A binder for this site on a phosphopantetheine-binding protein from Streptomycetaceae has to satisfy two kinds of chemistry at once. The mostly helical surface presents leucine, methionine and phenylalanine side chains, which favor burial, beside a glutamate and several arginines, which are costly to bury without polar partners. The binder here is an antibody Fv. Every structure and binding outcome below is computed rather than measured.

Target sequence: MTDTPTPAPAPTTGPAPTGVSTELRTAVAAAIGTEPTAIAPDDNLVHLGLGSLEMMRLATRWRRDGRPVSFRTLAADPTLTAWQRHLDTLTPAPAPGQEPA

Starting antibody: VH: EVQLVESGGGLVQPGGSLRLSCVASGLTSGDYFLSWVRQAPGKGLEWVSAIVVDIDYPYYSDSVKGRFTISRDSSMNTLYLQMDSLRVEDTAVYFCARLPYYDNEESNTISVAFDYWGQGTLVTVSS VL: QSVVTQPPSVSAAPGQKVTISCSGGSFTVGRYGVSWYQQLPGTAPKLLIYDNNKRPSGIPDRFSGSKSGTSATLDITGLQTGDEADYYCGTPGFGDTLNVFGGGTKLTVL

Predicted structure:
């Protein structure tokens, strides 16, 4: 079960270091099973335990949320820095239920 | 009903090449891979390769990486396995199989399972 | 490469119960869900159990699966002579390895 944000407004002031969002860092940490602070922005996520299926889980969930990530781009450079750059370039996907199989 | 039918097996010499095909019918949208699994005579099952159906992203076992290429023709519902630089140890029955991906949010676990299999095609690599 | 191990054989009389183990590690059975397959002689494998303990439609409940830590188990109760087959477990592996099968277990019904 991915974390559902709590209703409590626990402030995480400012973005994570080097422009990596707290959202991305938290999602990746949950997928690996570690703490967000244990992941440096340029750490190789595969070496930290992010397997191909965990990467697929993230990509699938992001696409369902309207962010059409390129799986090839994620797999080519598995770092928070590269993934944030990729996410920052995306335009919103069509509404859910419009996607091909 | 999902059906998978393999073809293209045969006898080939070491160092040679062979292309396997798998015609799929009854596939629906969803989170799955199409995959090749092989079984050498008298031996167990070995996963060979898989492709993510939606985006055609390939995966390979270490034993075939660099020698085999998995690909798909979505217009023909056909999965291919191009096998180059074949070795005697590649001798096996090759199965085409569907490999759904499961994201179990209650237990927070991921799994895959081969839910549909073809009947296999024999590849023999021999001098 | 079987980093996931199974006993090579098990046997029991008709009507009895057998248990087949699937032992992996923290990067395989301990991390991902396990699947089980039956392969009758001369046939393609058939899925018995997925996601540790779920049965696809058509698989009777005398087949059941469970997992604890880095070990998974297939239980078969009410053994029948038609259950004589090879049984494999499968689970994802490390990195790009989408599946690793156990070495297989030959079930003999005496």

Residues are numbered sequentially along each chain, not by an antibody scheme. In the starting model, target Leu53 is surrounded by heavy-chain Phe33, Tyr101, Ile110 and Val112 and light-chain Tyr32, Pro92 and Leu98. The antibody's CDR-H2 loop covers target Phe71, CDR-H3 meets target Arg57 and Arg61, and CDR-L1 engages target Glu54. Each variant is built from and compared with the incumbent, the best design so far.

With heavy-chain Ser29→Arg, Asp31→Leu and Ile55→Pro and light-chain Leu98→Arg introduced, predicted affinity holds steady. In the heavy chain, Leu31 reaches target Met56, Pro55 trades target Phe71 for Arg72, and position 29 stays out of contact. Light-chain Arg98 leaves target Leu53 to hydrogen-bond with target Ser52, while light-chain Asp96 loses its bond to that serine. Gains and losses may cancel, and the starting design stays.

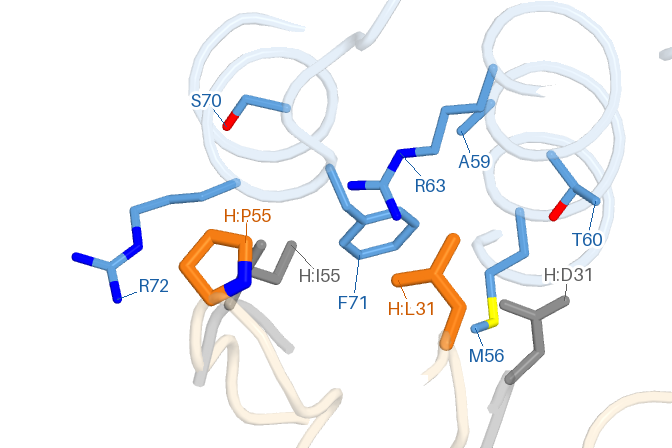
Heavy-chain Asp31→Leu and Ile55→Pro near target Met56, Phe71 and Arg72, with the old binder overlaid on the new pose, old side chains gray, new ones orange and target residues blue. Here and below, any dashes link polar atoms that lie close in one sampled model; only those that persist from model to model count as bonds in the text.

The predicted effect of heavy-chain Tyr101→Asn is neutral for binding. This CDR-H3 tyrosine lies against target Leu53, Met56 and Arg57 and hydrogen-bonds to the arginine's backbone, whereas asparagine only grazes the leucine and methionine. The contacts do not explain why so much can be given up so cheaply. The incumbent keeps its tyrosine.

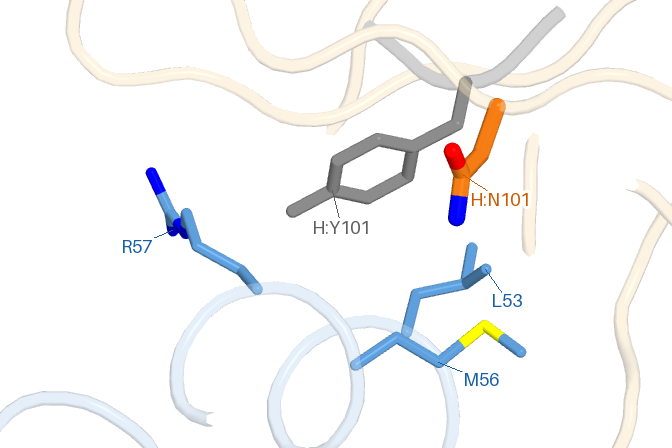
Heavy-chain Tyr101→Asn beside target Leu53, Met56 and Arg57.

Under heavy-chain Tyr59→Trp, the interface is expected to become neither stronger nor weaker. The larger CDR-H2 ring still rests on target Ser52, adds a hydrogen bond to it and reaches target Phe71. Meanwhile the backbone of heavy-chain Thr109 loses its bond to target Arg57, perhaps offsetting the gain. The mutation is not kept.

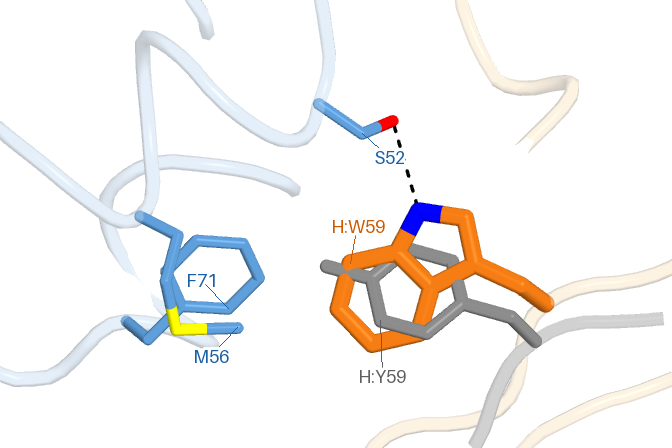
Heavy-chain Tyr59→Trp with target Ser52, Met56 and Phe71.

Pairing heavy-chain Tyr59→Gln with light-chain Arg31→Gln pushes predicted binding downward. Heavy-chain Gln59 hydrogen-bonds to target Ser52 in place of ring packing, while light-chain Gln31, lacking a charge, forfeits the salt bridge to target Glu54. The antibody shifts, moving heavy-chain Phe33 from target Leu53 to Ser52 and loosening the hold of CDR-H3 on target Arg57. Losing the glutamate's charged partner is a plausible cause, though the pair does not isolate it. Both mutations are dropped.

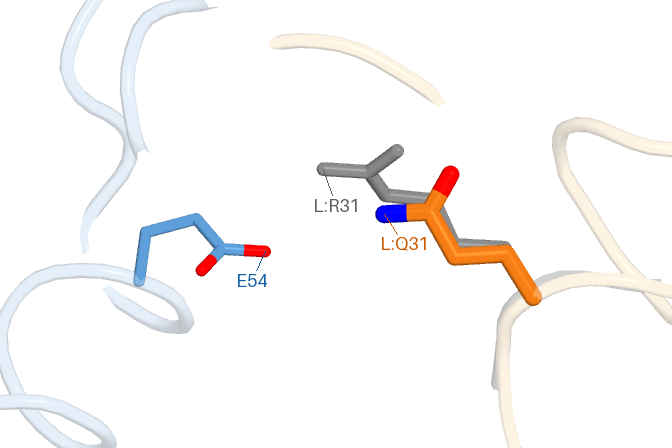
Light-chain Arg31→Gln beside target Glu54, with the old binder overlaid on the new pose.

The variant carrying heavy-chain Asp31→Met and light-chain Phe94→Arg is predicted to be a stronger binder than the incumbent. In CDR-H1, an aspartate that only brushes target Thr60 gives way to a flexible, nonpolar side chain resting on target Met56. Light-chain position 94 has no stable contact before or after. Heavy-chain Asp103 and Thr109 lose their polar links to target Arg57. Covering the target methionine may help, but leucine made that contact earlier without a net gain, in different company, so credit remains uncertain. Both mutations enter the incumbent.

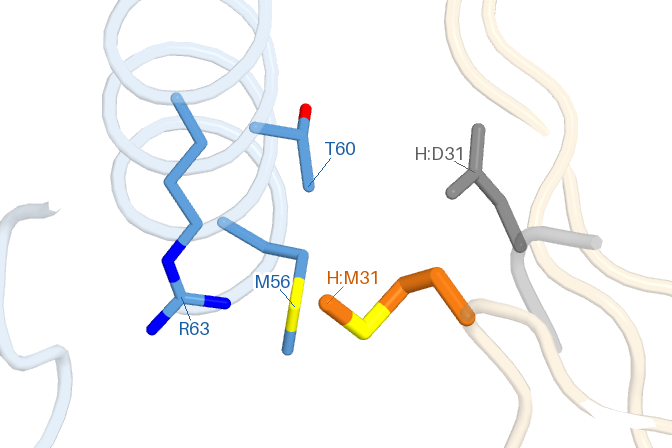
Heavy-chain Asp31→Met near target Met56, Thr60 and Arg63.

With heavy-chain Glu105→Pro and light-chain Tyr32→Asn introduced, computed affinity falls sharply. Proline cannot maintain the glutamate's salt bridge to target Arg64. The short asparagine loses both the tyrosine's packing against target Leu53 and Glu54 and its hydrogen bond to the latter. Heavy-chain Tyr101 also slips off target Arg57. Removing partners from separate charged patches probably contributes, and the incumbent stands.

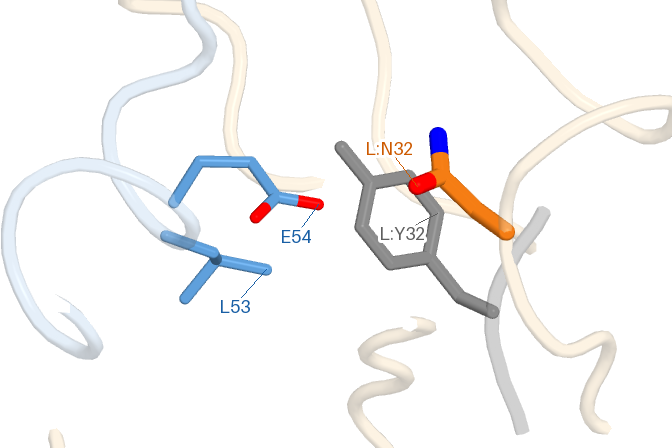
Light-chain Tyr32→Asn beside target Leu53 and Glu54.

For heavy-chain Phe33→Tyr, Tyr101→Leu and Thr109→Ser with light-chain Tyr32→Gly, the predicted effect is strongly unfavorable. Heavy-chain Tyr33 and Leu101 still cover target Leu53 and Met56. The leucine lets go of target Arg57, but heavy-chain Ser109 and Asp103 form polar links to it. Glycine, however, removes the light-chain tyrosine's packing and hydrogen bond entirely, making it the leading suspect. Nothing is carried forward.

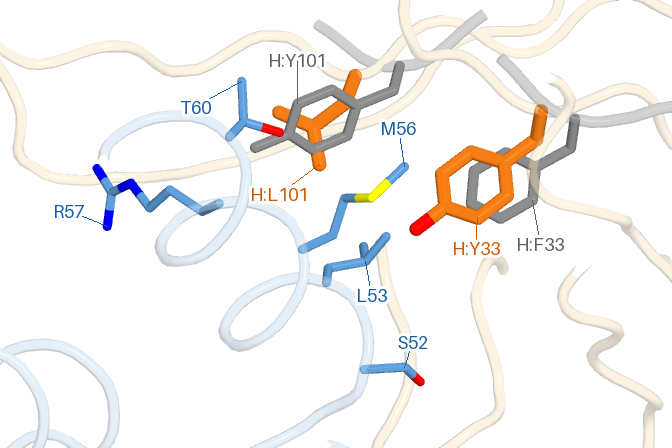
Heavy-chain Tyr101→Leu and Phe33→Tyr around target Leu53, Met56 and Arg57.

Under heavy-chain Met31→Ile and Val112→Met, the modelled interface stays about as strong. Isoleucine rests on target Thr60 instead of Met56, and the new methionine takes over the valine's contact with target Leu53. Heavy-chain Phe33 loses its packing, and heavy-chain Ile110 leaves target Glu54. The region seems to tolerate some nonpolar rearrangement, and the incumbent is unchanged.

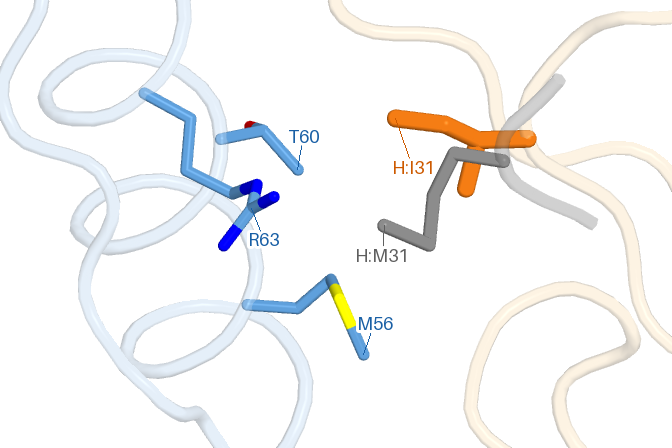
Heavy-chain Met31→Ile near target Met56, Thr60 and Arg63.

Combining heavy-chain Val52→Arg, Tyr59→His and Glu106→Tyr with light-chain Gly95→His pushes predicted binding upward. In the heavy chain, Arg52 lies on target Met56 as valine did, plausibly through its hydrocarbon stem, His59 gives up most of the tyrosine's contact with target Ser52 and Phe71, and position 106 remains uninvolved. Light-chain His95 preserves the backbone-to-backbone bond with target Ser52. The visible gains lie elsewhere: heavy-chain Asp103 regains its salt bridge to target Arg57, and light-chain Arg31 bonds to the backbone of target Ile32. The benefit may therefore be indirect, and the whole set joins the incumbent.

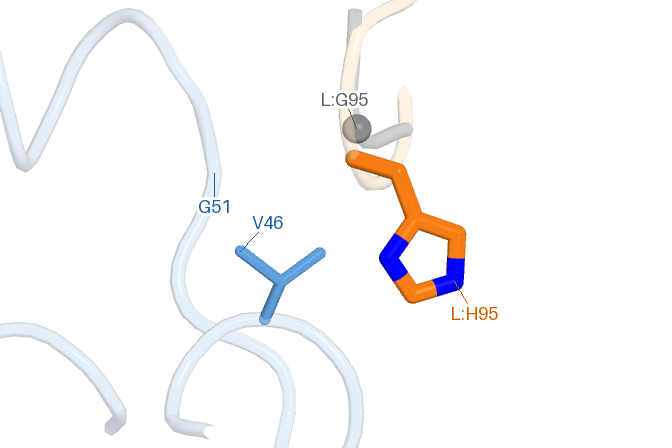
Light-chain Gly95→His near target Val46 and Gly51.

The variant with heavy-chain Phe33→Lys and Tyr57→Phe and light-chain Arg31→Ile and Tyr32→Phe is predicted to be a far weaker binder. It yields no reliable pose, so only the old contacts offer clues. Lysine puts a charge where a ring covered target Leu53 and Met56, and heavy-chain position 57 loses a hydroxyl near target Phe71, Arg72 and Ala75. The light-chain mutations remove the charge and hydroxyl that served target Glu54. Any of these could matter, and none is kept.

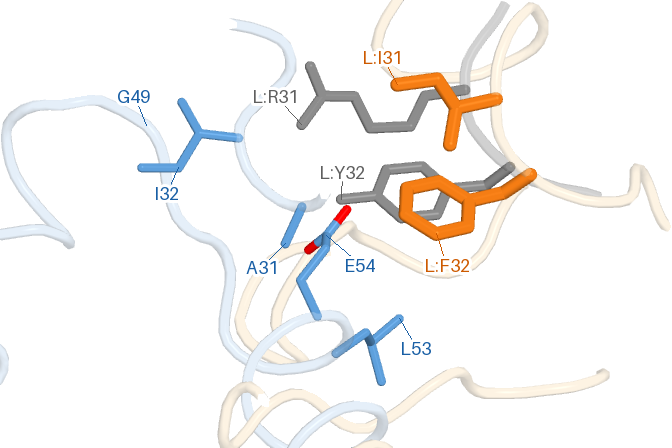
Light-chain Arg31→Ile and Tyr32→Phe near target Ile32, Leu53 and Glu54, with the variant overlaid on the earlier design's pose.

With light-chain His95→Gln introduced, expected affinity is about level. Glutamine adds packing on target Val46 and further hydrogen bonding to target Ser52. The backbone-to-backbone bond with that serine persists with glycine, histidine or glutamine, suggesting that this CDR-L3 position works mainly through its main chain. Histidine stays.

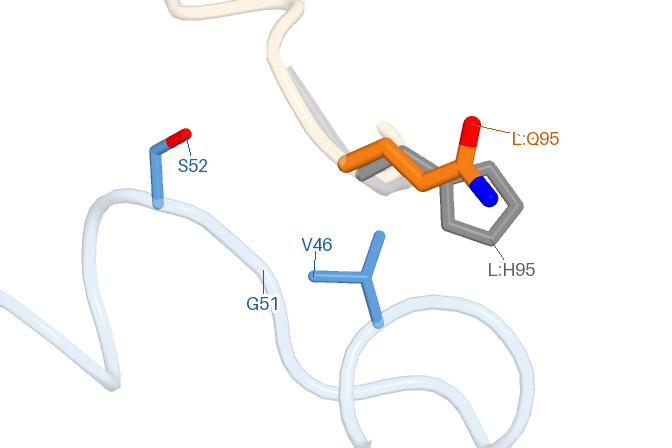
Light-chain His95→Gln with target Val46, Gly51 and Ser52.

The computed effect of heavy-chain Pro100→Leu is favorable for binding. Neither residue makes a lasting contact with the target, yet other contacts rearrange. The side-chain hydrogen bond of heavy-chain Asn108 moves from target Arg57 to Arg61, heavy-chain Asp103 loses its salt bridge to target Arg57, and light-chain Arg31 switches from the backbone of target Ile32 to that of Ala31. Proline restricts backbone geometry, so replacing it may let CDR-H3 settle more comfortably. This variant becomes the incumbent.

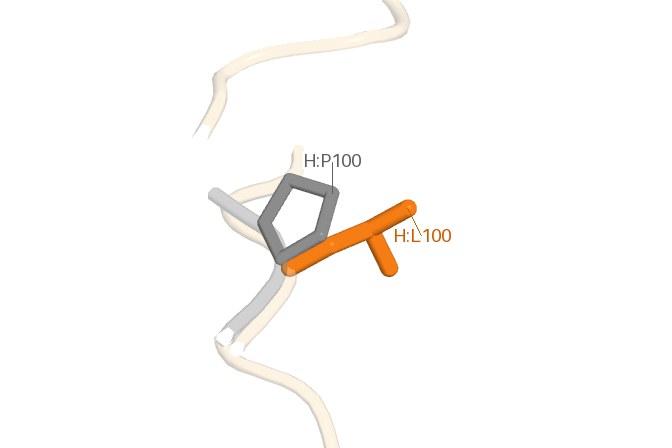
Heavy-chain Pro100→Leu, with no target residue close enough to draw.

Under heavy-chain Arg52→Tyr, Tyr101→Gly and Asn108→Ala plus light-chain Arg31→His, the interface is predicted to become much weaker. In the heavy chain, Tyr52 meets target Phe71 instead of Met56, Gly101 makes no stable contact, and Ala108 loses the bonds to target Arg57 and Arg61. Light-chain His31 bonds to target Arg57 but abandons target Glu54 and Ala31. The pose shifts, with heavy-chain Met31 also leaving target Met56 for Phe71. The replacement contacts apparently fail to compensate, and the variant is set aside.

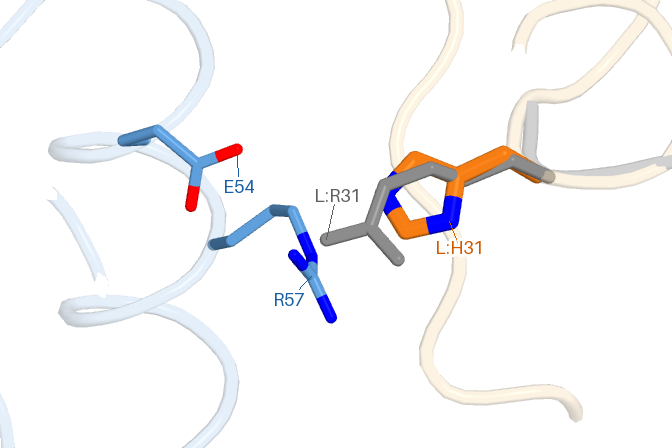
Light-chain Arg31→His near target Glu54 and Arg57, with the old binder overlaid on the new pose.

Together, heavy-chain Arg52→Asn, Tyr57→Ala and Asp103→Glu and light-chain Tyr32→Ser push predicted binding steeply downward. The complex cannot be placed with confidence. Glutamate retains the charge that paired with target Arg61, but the other mutations shorten side chains that met target Met56, the Phe71 patch and Glu54. Loss of those contacts is a reasonable guess at the cause. The incumbent remains.

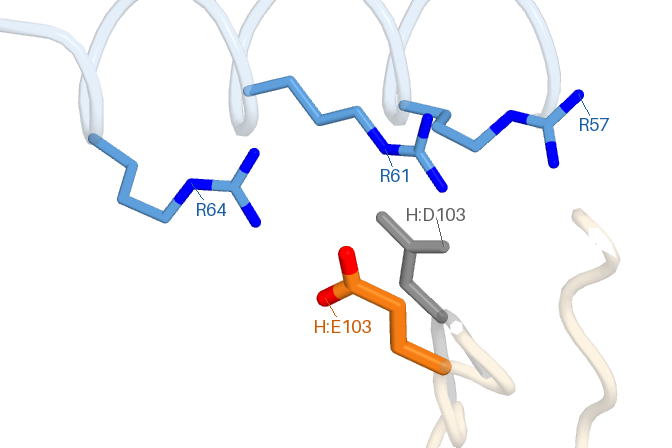
Heavy-chain Asp103→Glu near target Arg57, Arg61 and Arg64, with the variant overlaid on the earlier design's pose.

The variant bearing heavy-chain Asp56→Gln and Tyr57→Glu is computed to be a much weaker binder. Both CDR-H2 positions disengage: the first loses a backbone hydrogen bond to target Arg72, and the second no longer covers target Phe71, Arg72 and Ala75. Although the arginine offers an opposite charge, glutamate forms no salt bridge with it. This largely nonpolar patch seems to suit a broad ring better, and neither mutation is retained.

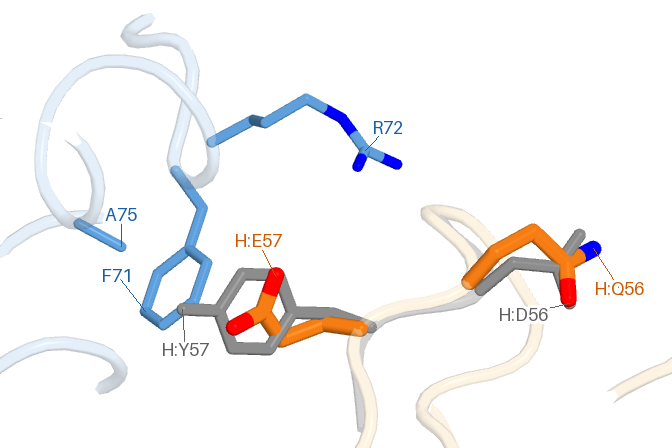
Heavy-chain Tyr57→Glu and Asp56→Gln beside target Phe71, Arg72 and Ala75.

With heavy-chain Met31→Phe, Tyr101→Val, Glu105→Leu and Ile110→Ala introduced, predicted affinity falls. Phenylalanine keeps target Met56 but not Thr60, valine only skims target Leu53, and alanine retains target Arg57 while releasing Leu53 and Glu54. Leucine replaces the salt bridge to target Arg64 with simple packing. Heavy-chain Val112 also leaves target Leu53, so thinner cover there and the missing charge may both contribute. The incumbent holds.

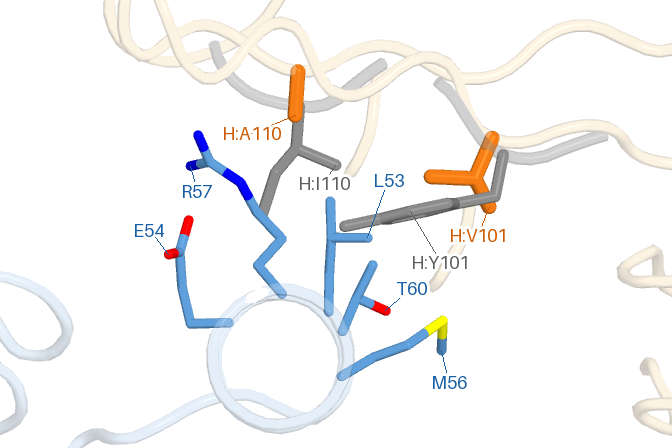
Heavy-chain Ile110→Ala and Tyr101→Val around target Leu53, Glu54, Met56 and Arg57.

For heavy-chain Met31→Arg, Tyr57→Leu, Tyr101→Trp and Asp103→Pro, the predicted effect is highly unfavorable. No trustworthy pose emerges. Judging from the old contacts, arginine brings charge toward target Met56, leucine removes the ring over target Phe71, tryptophan may crowd target Leu53, and proline cannot form a salt bridge with target Arg61. Their effects cannot be separated, and all are discarded.

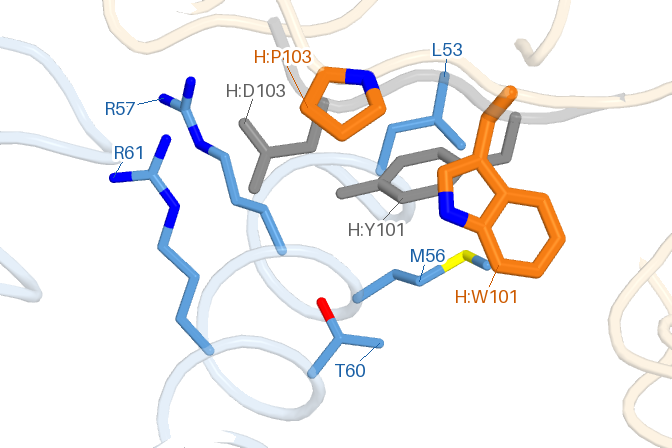
Heavy-chain Tyr101→Trp and Asp103→Pro near target Leu53, Met56, Arg57 and Arg61, with the variant overlaid on the earlier design's pose.

The best design overall carries heavy-chain Asp31→Met, Val52→Arg, Tyr59→His, Pro100→Leu and Glu106→Tyr with light-chain Phe94→Arg and Gly95→His. It is predicted to bind far better than the start, and its interface is modelled with confidence.

Final antibody: VH: EVQLVESGGGLVQPGGSLRLSCVASGLTSGMYFLSWVRQAPGKGLEWVSAIRVDIDYPHYSDSVKGRFTISRDSSMNTLYLQMDSLRVEDTAVYFCARLLYYDNEYSNTISVAFDYWGQGTLVTVSS VL: QSVVTQPPSVSAAPGQKVTISCSGGSFTVGRYGVSWYQQLPGTAPKLLIYDNNKRPSGIPDRFSGSKSGTSATLDITGLQTGDEADYYCGTPGRHDTLNVFGGGTKLTVL

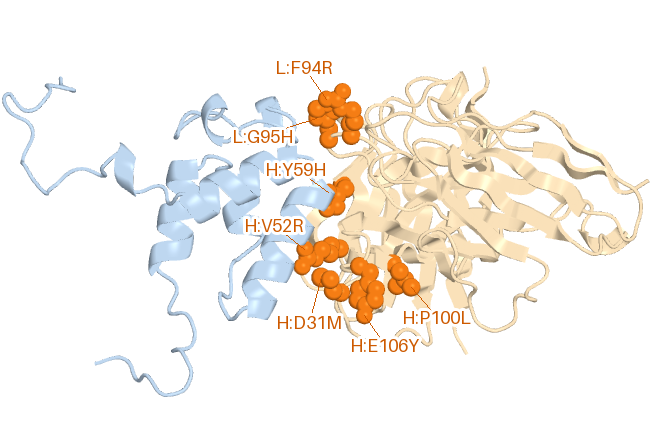
The whole final complex, with the target pale blue, the antibody pale orange and side chains that differ from the start as orange spheres.

Against this target, the predictions favor a nonpolar center bordered by matched polar groups. Heavy-chain Ile110 and Val112 and light-chain Pro92 and Leu98 enclose target Leu53, while heavy-chain Met31, Phe33 and Arg52 cover target Met56. Heavy-chain Tyr101 spans both, although asparagine is tolerated there. At the border, the favored design offers acidic heavy-chain Asp103 and Glu105 to target Arg61 and Arg64, and CDR-L3 hydrogen bonds to target Ser52. Away from direct contact, leucine is preferred to proline at heavy-chain position 100, the only gain traceable to a single mutation.

The most consistent preferences are for tyrosine at heavy-chain position 57, over target Phe71, Arg72 and Ala75, and for a positive arginine and a hydrogen-bonding tyrosine at light-chain positions 31 and 32, facing target Glu54. Every variant replacing one of these has weaker predicted binding, though each also carries other mutations. The predictions thus argue against shrinking those tyrosines, removing the target glutamate's partners or thinning the nonpolar cover at several positions at once, and they do not reliably reward simply adding contacts.